The starting design was a helical minibinder of 91 residues, modelled against the large ribosomal subunit protein uL23 from Planctomycetota. Its first helix lay across the target's β-strands, while its third helix met the neighboring loops.

Target sequence: MDDYNIIIRPLITEQGMHFANVKGAYSFEVNKRANKTQIKNAVERIYNVKVQKVRTANRKGKYRRKGRNYGMTPSWKKAVVVLDPDFHIDLF

Starting binder sequence: SDREKLEDKLQDAFEDQYADFVELVMDVEEEALDPAGKKERRKNKRKLKRKAKKLISQAIFLYRNALDSRNRKIAASRLETVLEVRKKLLS

On the first helix, Asp12, Asp16, Asp20, Glu23 and Asp27 faced a basic strip formed by the target's Lys53, Arg55, Arg59 and Lys78. On the third, Arg70 paired with the target's Asp84 and Asp86. All structures here were predicted, and every effect on binding is a computed judgment of the interface, not a measurement. Each trial altered the best design so far, called the template. Residues belong to the binder unless assigned to the target.

The first trial put aspartate in place of Glu80, which grazed target Lys23, and asparagine in place of Val85, which rested on target Phe19. Predicted affinity was lower, and the complex could not be modelled with confidence. Both new residues favor helices less than the old ones, but their effects could not be separated.

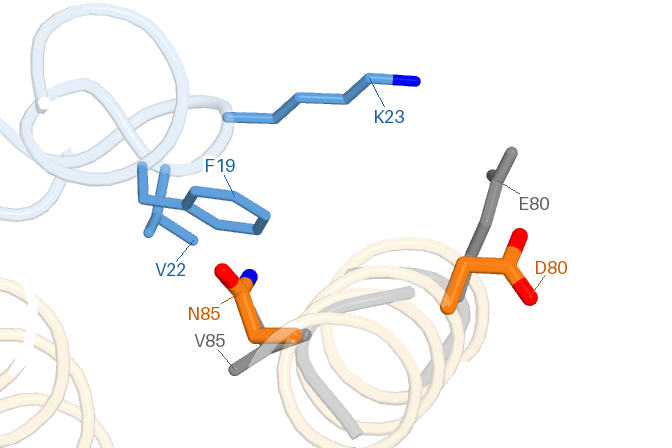
Substitutions at 80 and 85, laid onto the template's pose near target Phe19, Val22 and Lys23, with old side chains gray, new ones orange and target residues blue. Here and below, any dashes link polar atoms that lie close in one sampled model; the text counts only contacts that most of the models share.

Trial 2 put phenylalanine in place of Ile74, which lay against target Pro85. The variant underperformed in silico and had no reliable placement on the target. The ring may have been too bulky for this spot.

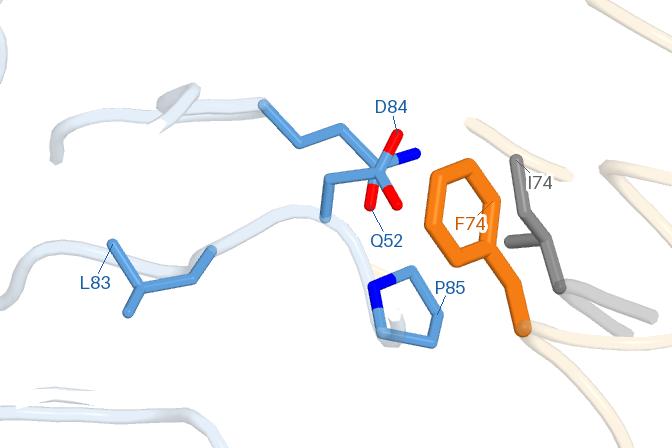
Phenylalanine in place of Ile74, with target Gln52 and Leu83 through Pro85.

Trial 3 put phenylalanine in place of Tyr18, which touched target Val82 and hydrogen-bonded to the backbone of target Lys23. This variant scored above the template and replaced it. Phe18 kept the Val82 contact without the hydrogen bond, suggesting that the ring mattered more than the hydroxyl in these largely nonpolar surroundings.

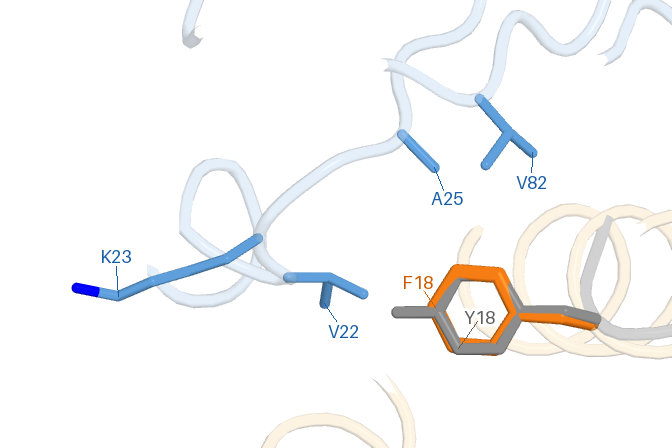
Phenylalanine in place of Tyr18, with target Val22, Lys23, Ala25 and Val82.

Trial 4 put serine in place of Thr81, then hydrogen-bonded to the backbone of target Lys23. Predicted affinity was about the same, and the template stayed. Serine made the same bond, so threonine's methyl group apparently added little.

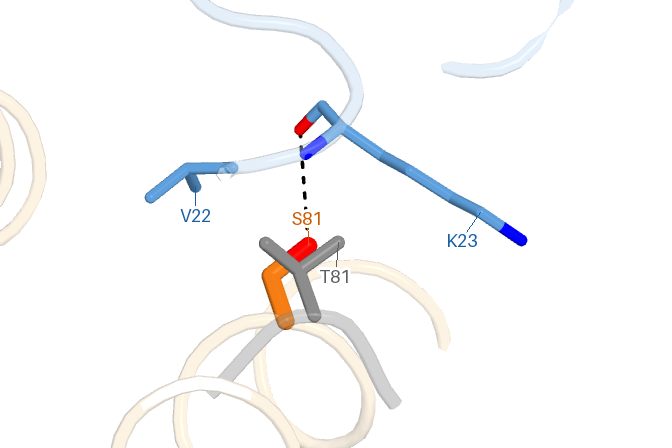
Serine in place of Thr81, beside target Val22 and Lys23.

Trial 5 put arginine in place of Lys88, which only brushed target Phe19. The variant scored level with the template and was set aside. Arginine brushed target His18 instead, exchanging one marginal contact for another.

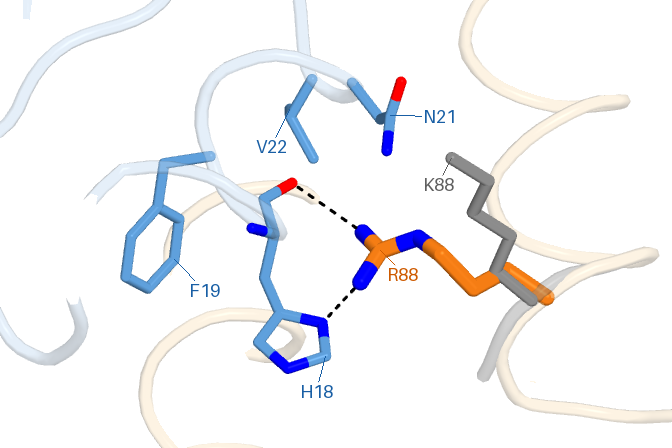
Arginine in place of Lys88, near target His18, Phe19, Asn21 and Val22.

Trial 6 combined that arginine with glutamate in place of Asp20, which lay against target Arg55 and formed a salt bridge with it. The pair was computed to be favorable, and both substitutions entered the template. Glu20 still lay along Arg55, though without the salt bridge in this model. Since Arg88 alone had been neutral, glutamate probably supplied the gain, perhaps through its longer reach or stronger helix preference.

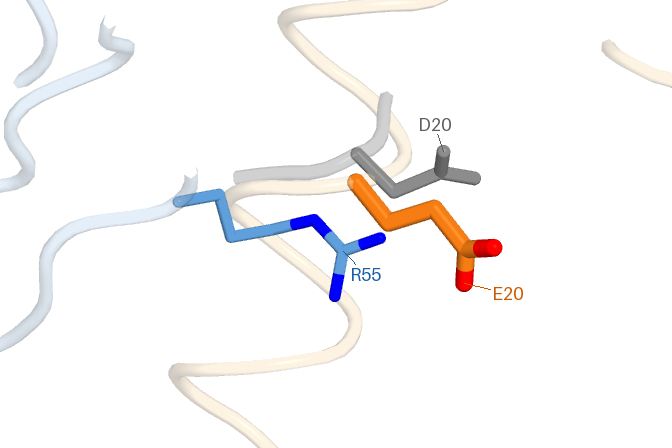
Glutamate in place of Asp20, beside target Arg55.

Trial 7 put phenylalanine in place of Met26, which rested on target Ser27. Predicted affinity was higher, and the substitution was kept. The ring reached the target's Phe19, Val22, Ala25, Tyr26 and Val80 as well as Ser27, and probably filled a largely hydrophobic surface that methionine had left underused. Nearby, Glu30 gained a salt bridge to target Lys78, while Glu23 lost its bridge to target Arg59.

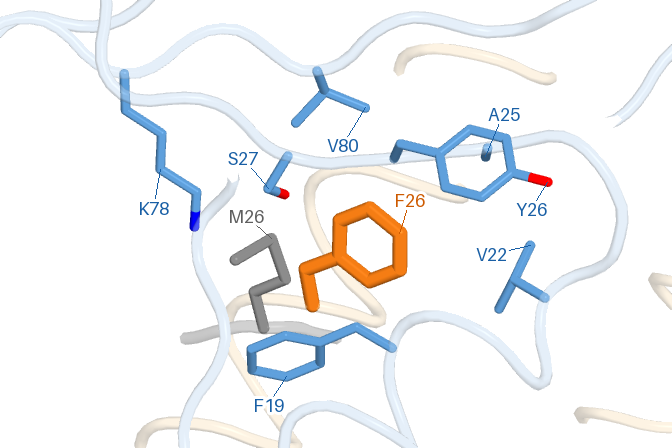
Phenylalanine in place of Met26, among target Phe19, Val22, Ala25, Tyr26, Ser27, Lys78 and Val80.

Trial 8 put leucine in place of Glu15, which lay against target Lys53. The variant scored below the template and was dropped. Leucine kept that contact, but Phe26 lost touch with target Val22, Ala25 and Val80. Polar contacts were gained elsewhere, so the cause was unclear.

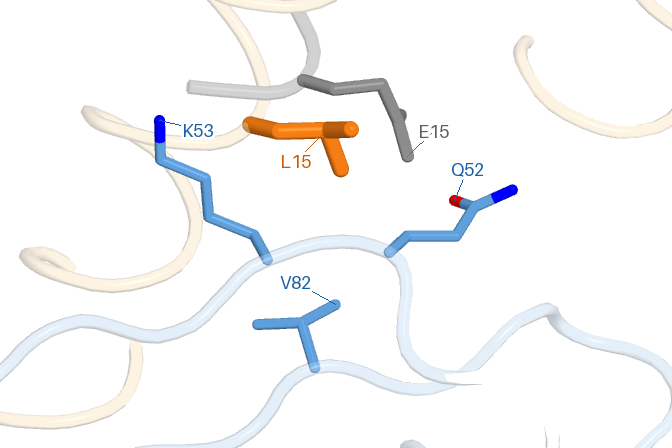
Leucine in place of Glu15, near target Gln52, Lys53 and Val82.

Trial 9 paired the same leucine with alanine in place of Val22, which touched the target's Val22 and Ala25. This combination outperformed the template in silico and succeeded it. Ala22 kept only the contact with target Val22, and Leu15 now reached target Gln52 as well as Lys53. Phe18 gained target Val22, Phe26 shifted toward target Leu11, and Glu23 regained its bridge to target Arg59. The smaller residue may have let the helix settle in a way that suited leucine, although alanine was never tested alone.

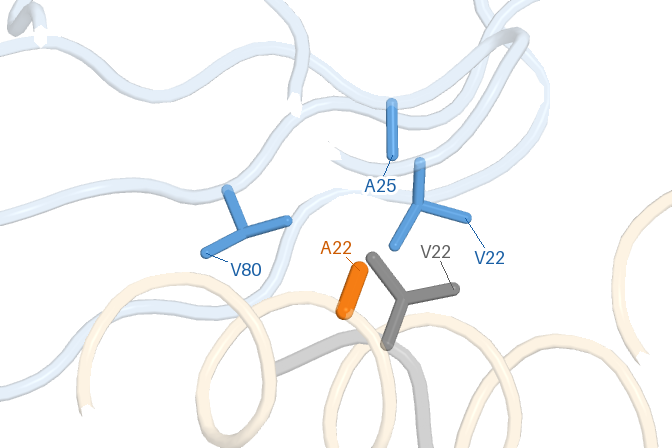
Alanine in place of binder Val22, facing target Val22, Ala25 and Val80.

Trial 10 put aspartate in place of Gln17, which had no consistent contact with the target. The change was computed to be neutral and was not retained. Aspartate likewise found no partner, as expected for a position away from the interface.

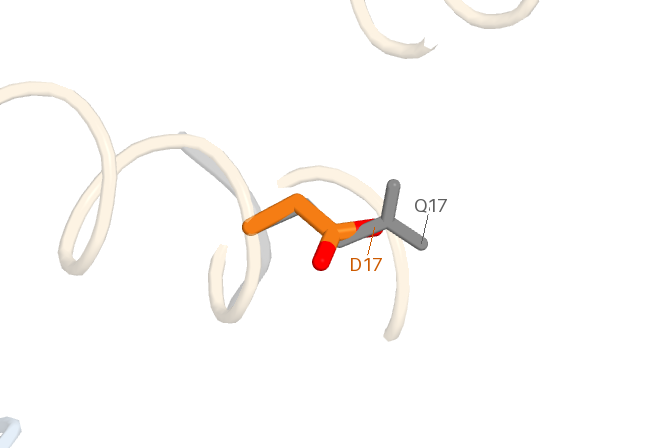
Aspartate in place of Gln17, with no target residue close enough to draw.

Trial 11 put threonine in place of Glu23, which formed a salt bridge with target Arg59 and lay over target Val80. Predicted affinity was far lower. Threonine only skimmed those residues and target Lys78, while Phe18, Ala22 and Val25 all lost hold of target Val22. The damage may therefore have come from a wider shift of the helix as well as the missing charge.

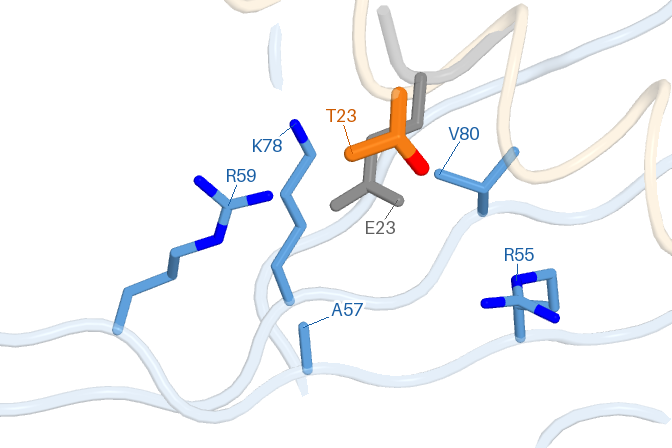
Threonine in place of Glu23, near target Arg55, Arg59, Lys78 and Val80.

Trial 12 combined that threonine with serine in place of Ile74, the neighbor of target Pro85. The variant scored about even with the template, which was retained. Thr23 now sat against target Val80, Ser74 grazed target Gln52 and Pro85, and Phe26 moved from the target's Leu11, Ile12 and Thr13 to its Ala25, Tyr26 and Val80. Serine perhaps permitted a different seating that offset the loss. The Glu23 salt bridge was thus dispensable in at least one modelled context.

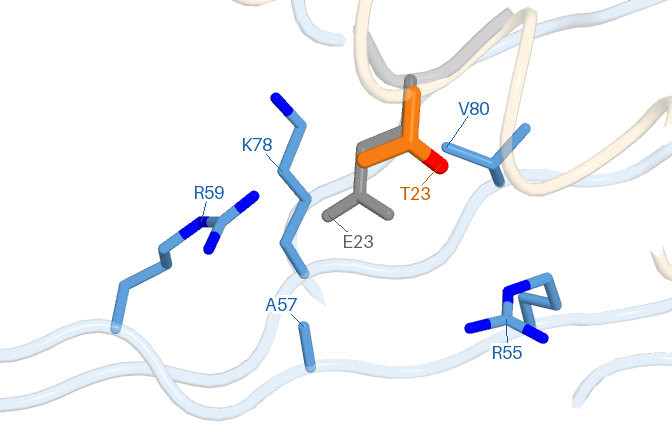
Threonine in place of Glu23 in the double variant, near target Arg55, Arg59, Lys78 and Val80.

Trial 13 put methionine in place of Glu23, the partner of target Arg59, and alanine in place of Glu29, which lay against target Asn21 and hydrogen-bonded to it. The pair was expected to reduce affinity greatly, and no dependable binding mode emerged. Neither new side chain could replace the polar bond of the old one, but their shares of the loss were unknown.

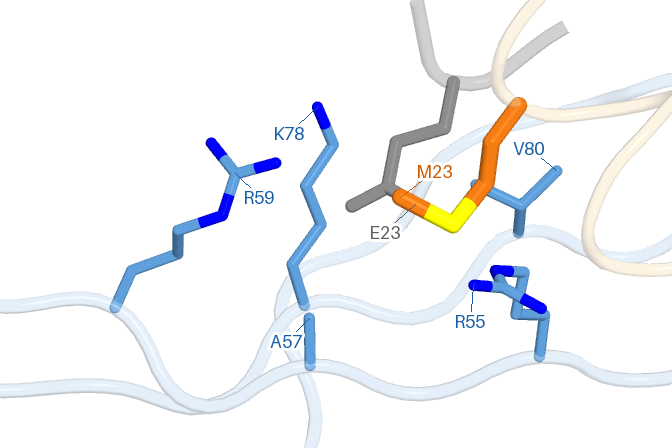
Methionine in place of Glu23, laid onto the template's pose near target Arg55, Arg59, Lys78 and Val80.

Trial 14 put isoleucine in place of Glu29, the partner of target Asn21. This variant scored far below the template, and its position on the target was again uncertain. Isoleucine, like alanine, cannot hydrogen-bond through its side chain, so both results suggested that this loop called for a polar partner.

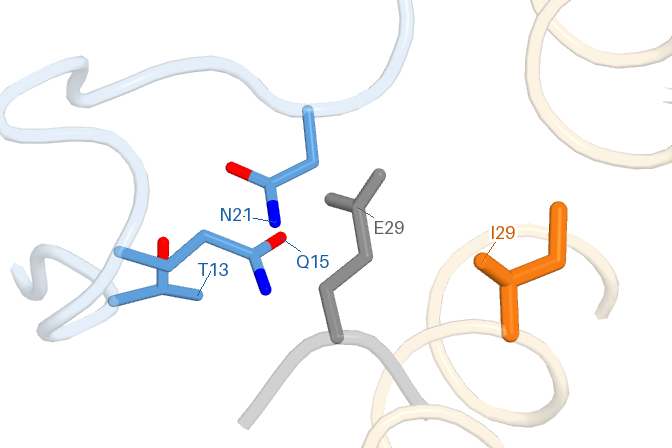
Isoleucine in place of Glu29, laid onto the template's pose near target Thr13, Gln15 and Asn21.

Trial 15 put phenylalanine in place of Arg78, which touched target Pro85 and hydrogen-bonded to target Gln52 and the backbone of target Leu83. The substitution was computed to be unfavorable. The ring met target Val82 and Pro85, but this packing apparently did not repay the lost hydrogen bonds.

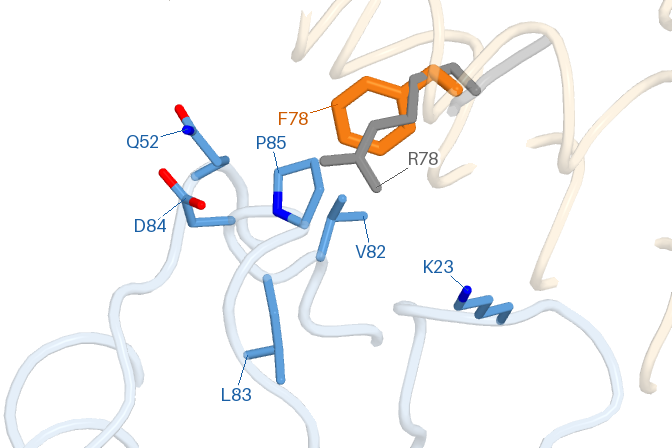
Phenylalanine in place of Arg78, near target Gln52, Val82, Leu83 and Pro85.

Trial 16 put alanine in place of Ser77, which also leaned on target Pro85. Predicted affinity hardly moved, and the template stood. Alanine preserved the contact, implying that the hydroxyl contributed little.

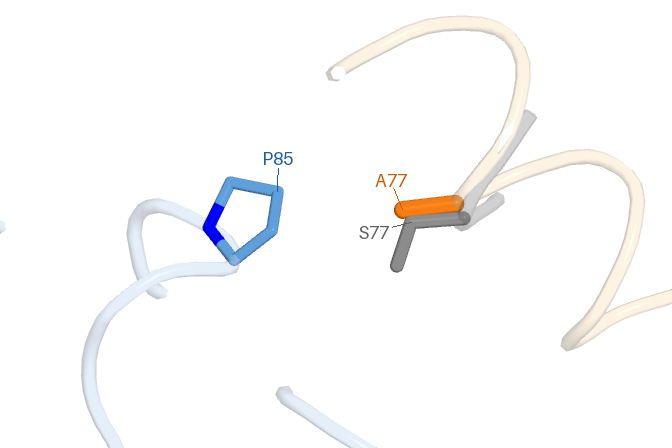
Alanine in place of Ser77, beside target Pro85.

Trial 17 put leucine in place of Arg88, which in this template hydrogen-bonded to the backbone of target Asn21. The variant underperformed in silico. Leucine settled against target Phe19, and Glu29 gained contacts with target Phe19 and Ala20. Unlike lysine or arginine, leucine has no side-chain donor to offer the loop, which may explain the decline.

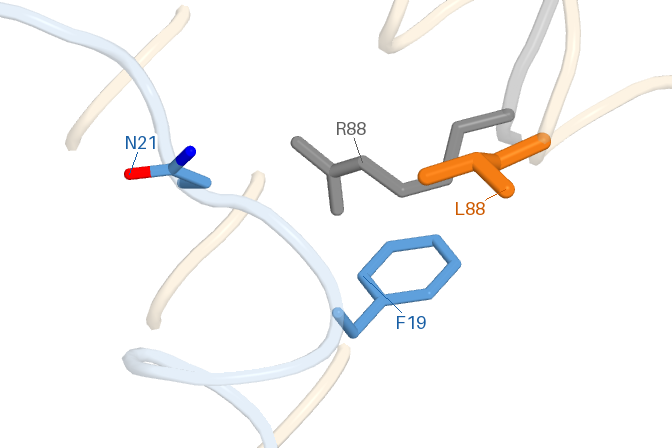
Leucine in place of Arg88, near target Phe19 and Asn21.

Trial 18 put serine in place of Leu33, which lay against target Glu14 and Gln15, and methionine in place of Arg70, which formed salt bridges with target Asp84 and Asp86. The variant scored far below the template. Ser33 scarcely reached Glu14 and Met70 had no lasting partner, so two separate anchors appeared to have been weakened at once.

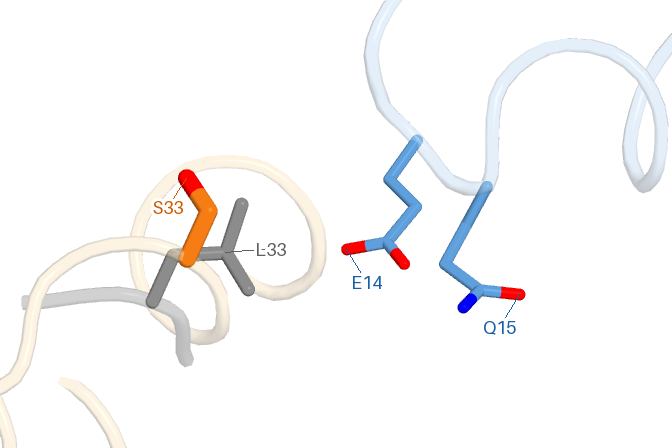
Serine in place of Leu33, near target Glu14 and Gln15.

Trial 19 put methionine in place of Leu33 and serine in place of Arg70, disturbing the same contacts. Predicted affinity was lower, though less sharply than in the preceding trial. Met33 only grazed target Glu14, and Ser70 made no regular contact. Both variants lost the salt bridges and most of leucine's packing, so neither position could be blamed alone.

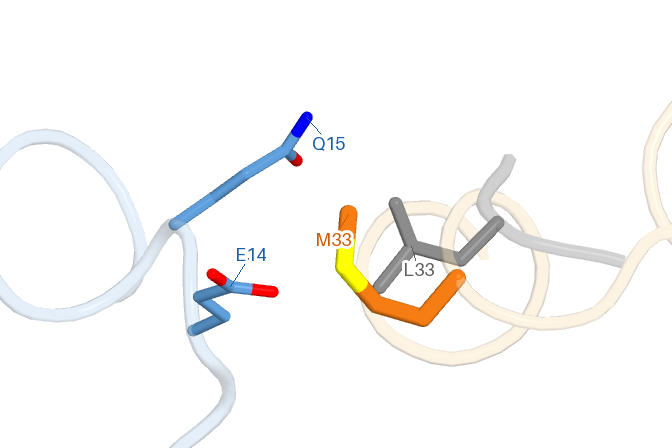
Methionine in place of Leu33, near target Glu14 and Gln15.

The best design overall was the template established in trial 9, which carried Leu15, Phe18, Glu20, Ala22, Phe26 and Arg88. Its predicted affinity was far higher than that of the starting design, and its interface was modelled with confidence.

Final binder sequence: SDREKLEDKLQDAFLDQFAEFAELVFDVEEEALDPAGKKERRKNKRKLKRKAKKLISQAIFLYRNALDSRNRKIAASRLETVLEVRKRLLS

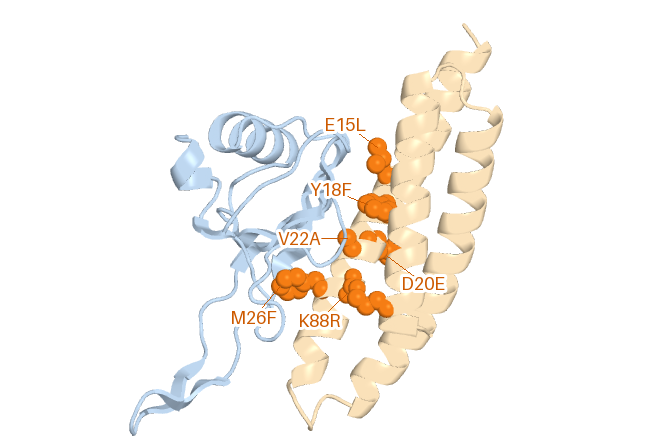
The final complex, with the target pale blue, the binder pale orange and side chains that differ from the start shown as orange spheres.

For this target, the predictions favored a first helix with a nonpolar center bordered by acidic residues. Phenylalanine suited position 18, against target Val22 and Val82, and position 26, which in the final model spanned target Leu11 through Thr13, Ser27 and Lys78. Leucine at 15 was favored only together with the small Ala22. Asp12, Asp16, Glu20, Glu23 and Asp27 formed salt bridges along the target's basic strip, while Glu29 hydrogen-bonded to target Asn21 and Leu33 covered target Glu14 and Gln15.

On the third helix, the predictions favored arginine at 78 and 88 for hydrogen bonds to the target's backbone and, on evidence from paired substitutions only, at 70 for the target's acidic loop. Positions 17, 77 and 81 tolerated the modest changes tried. The models argued against a bulky ring at 74, threonine at 23 without a compensating change, and nonpolar replacements for the hydrogen-bonding residues at 29, 78 and 88.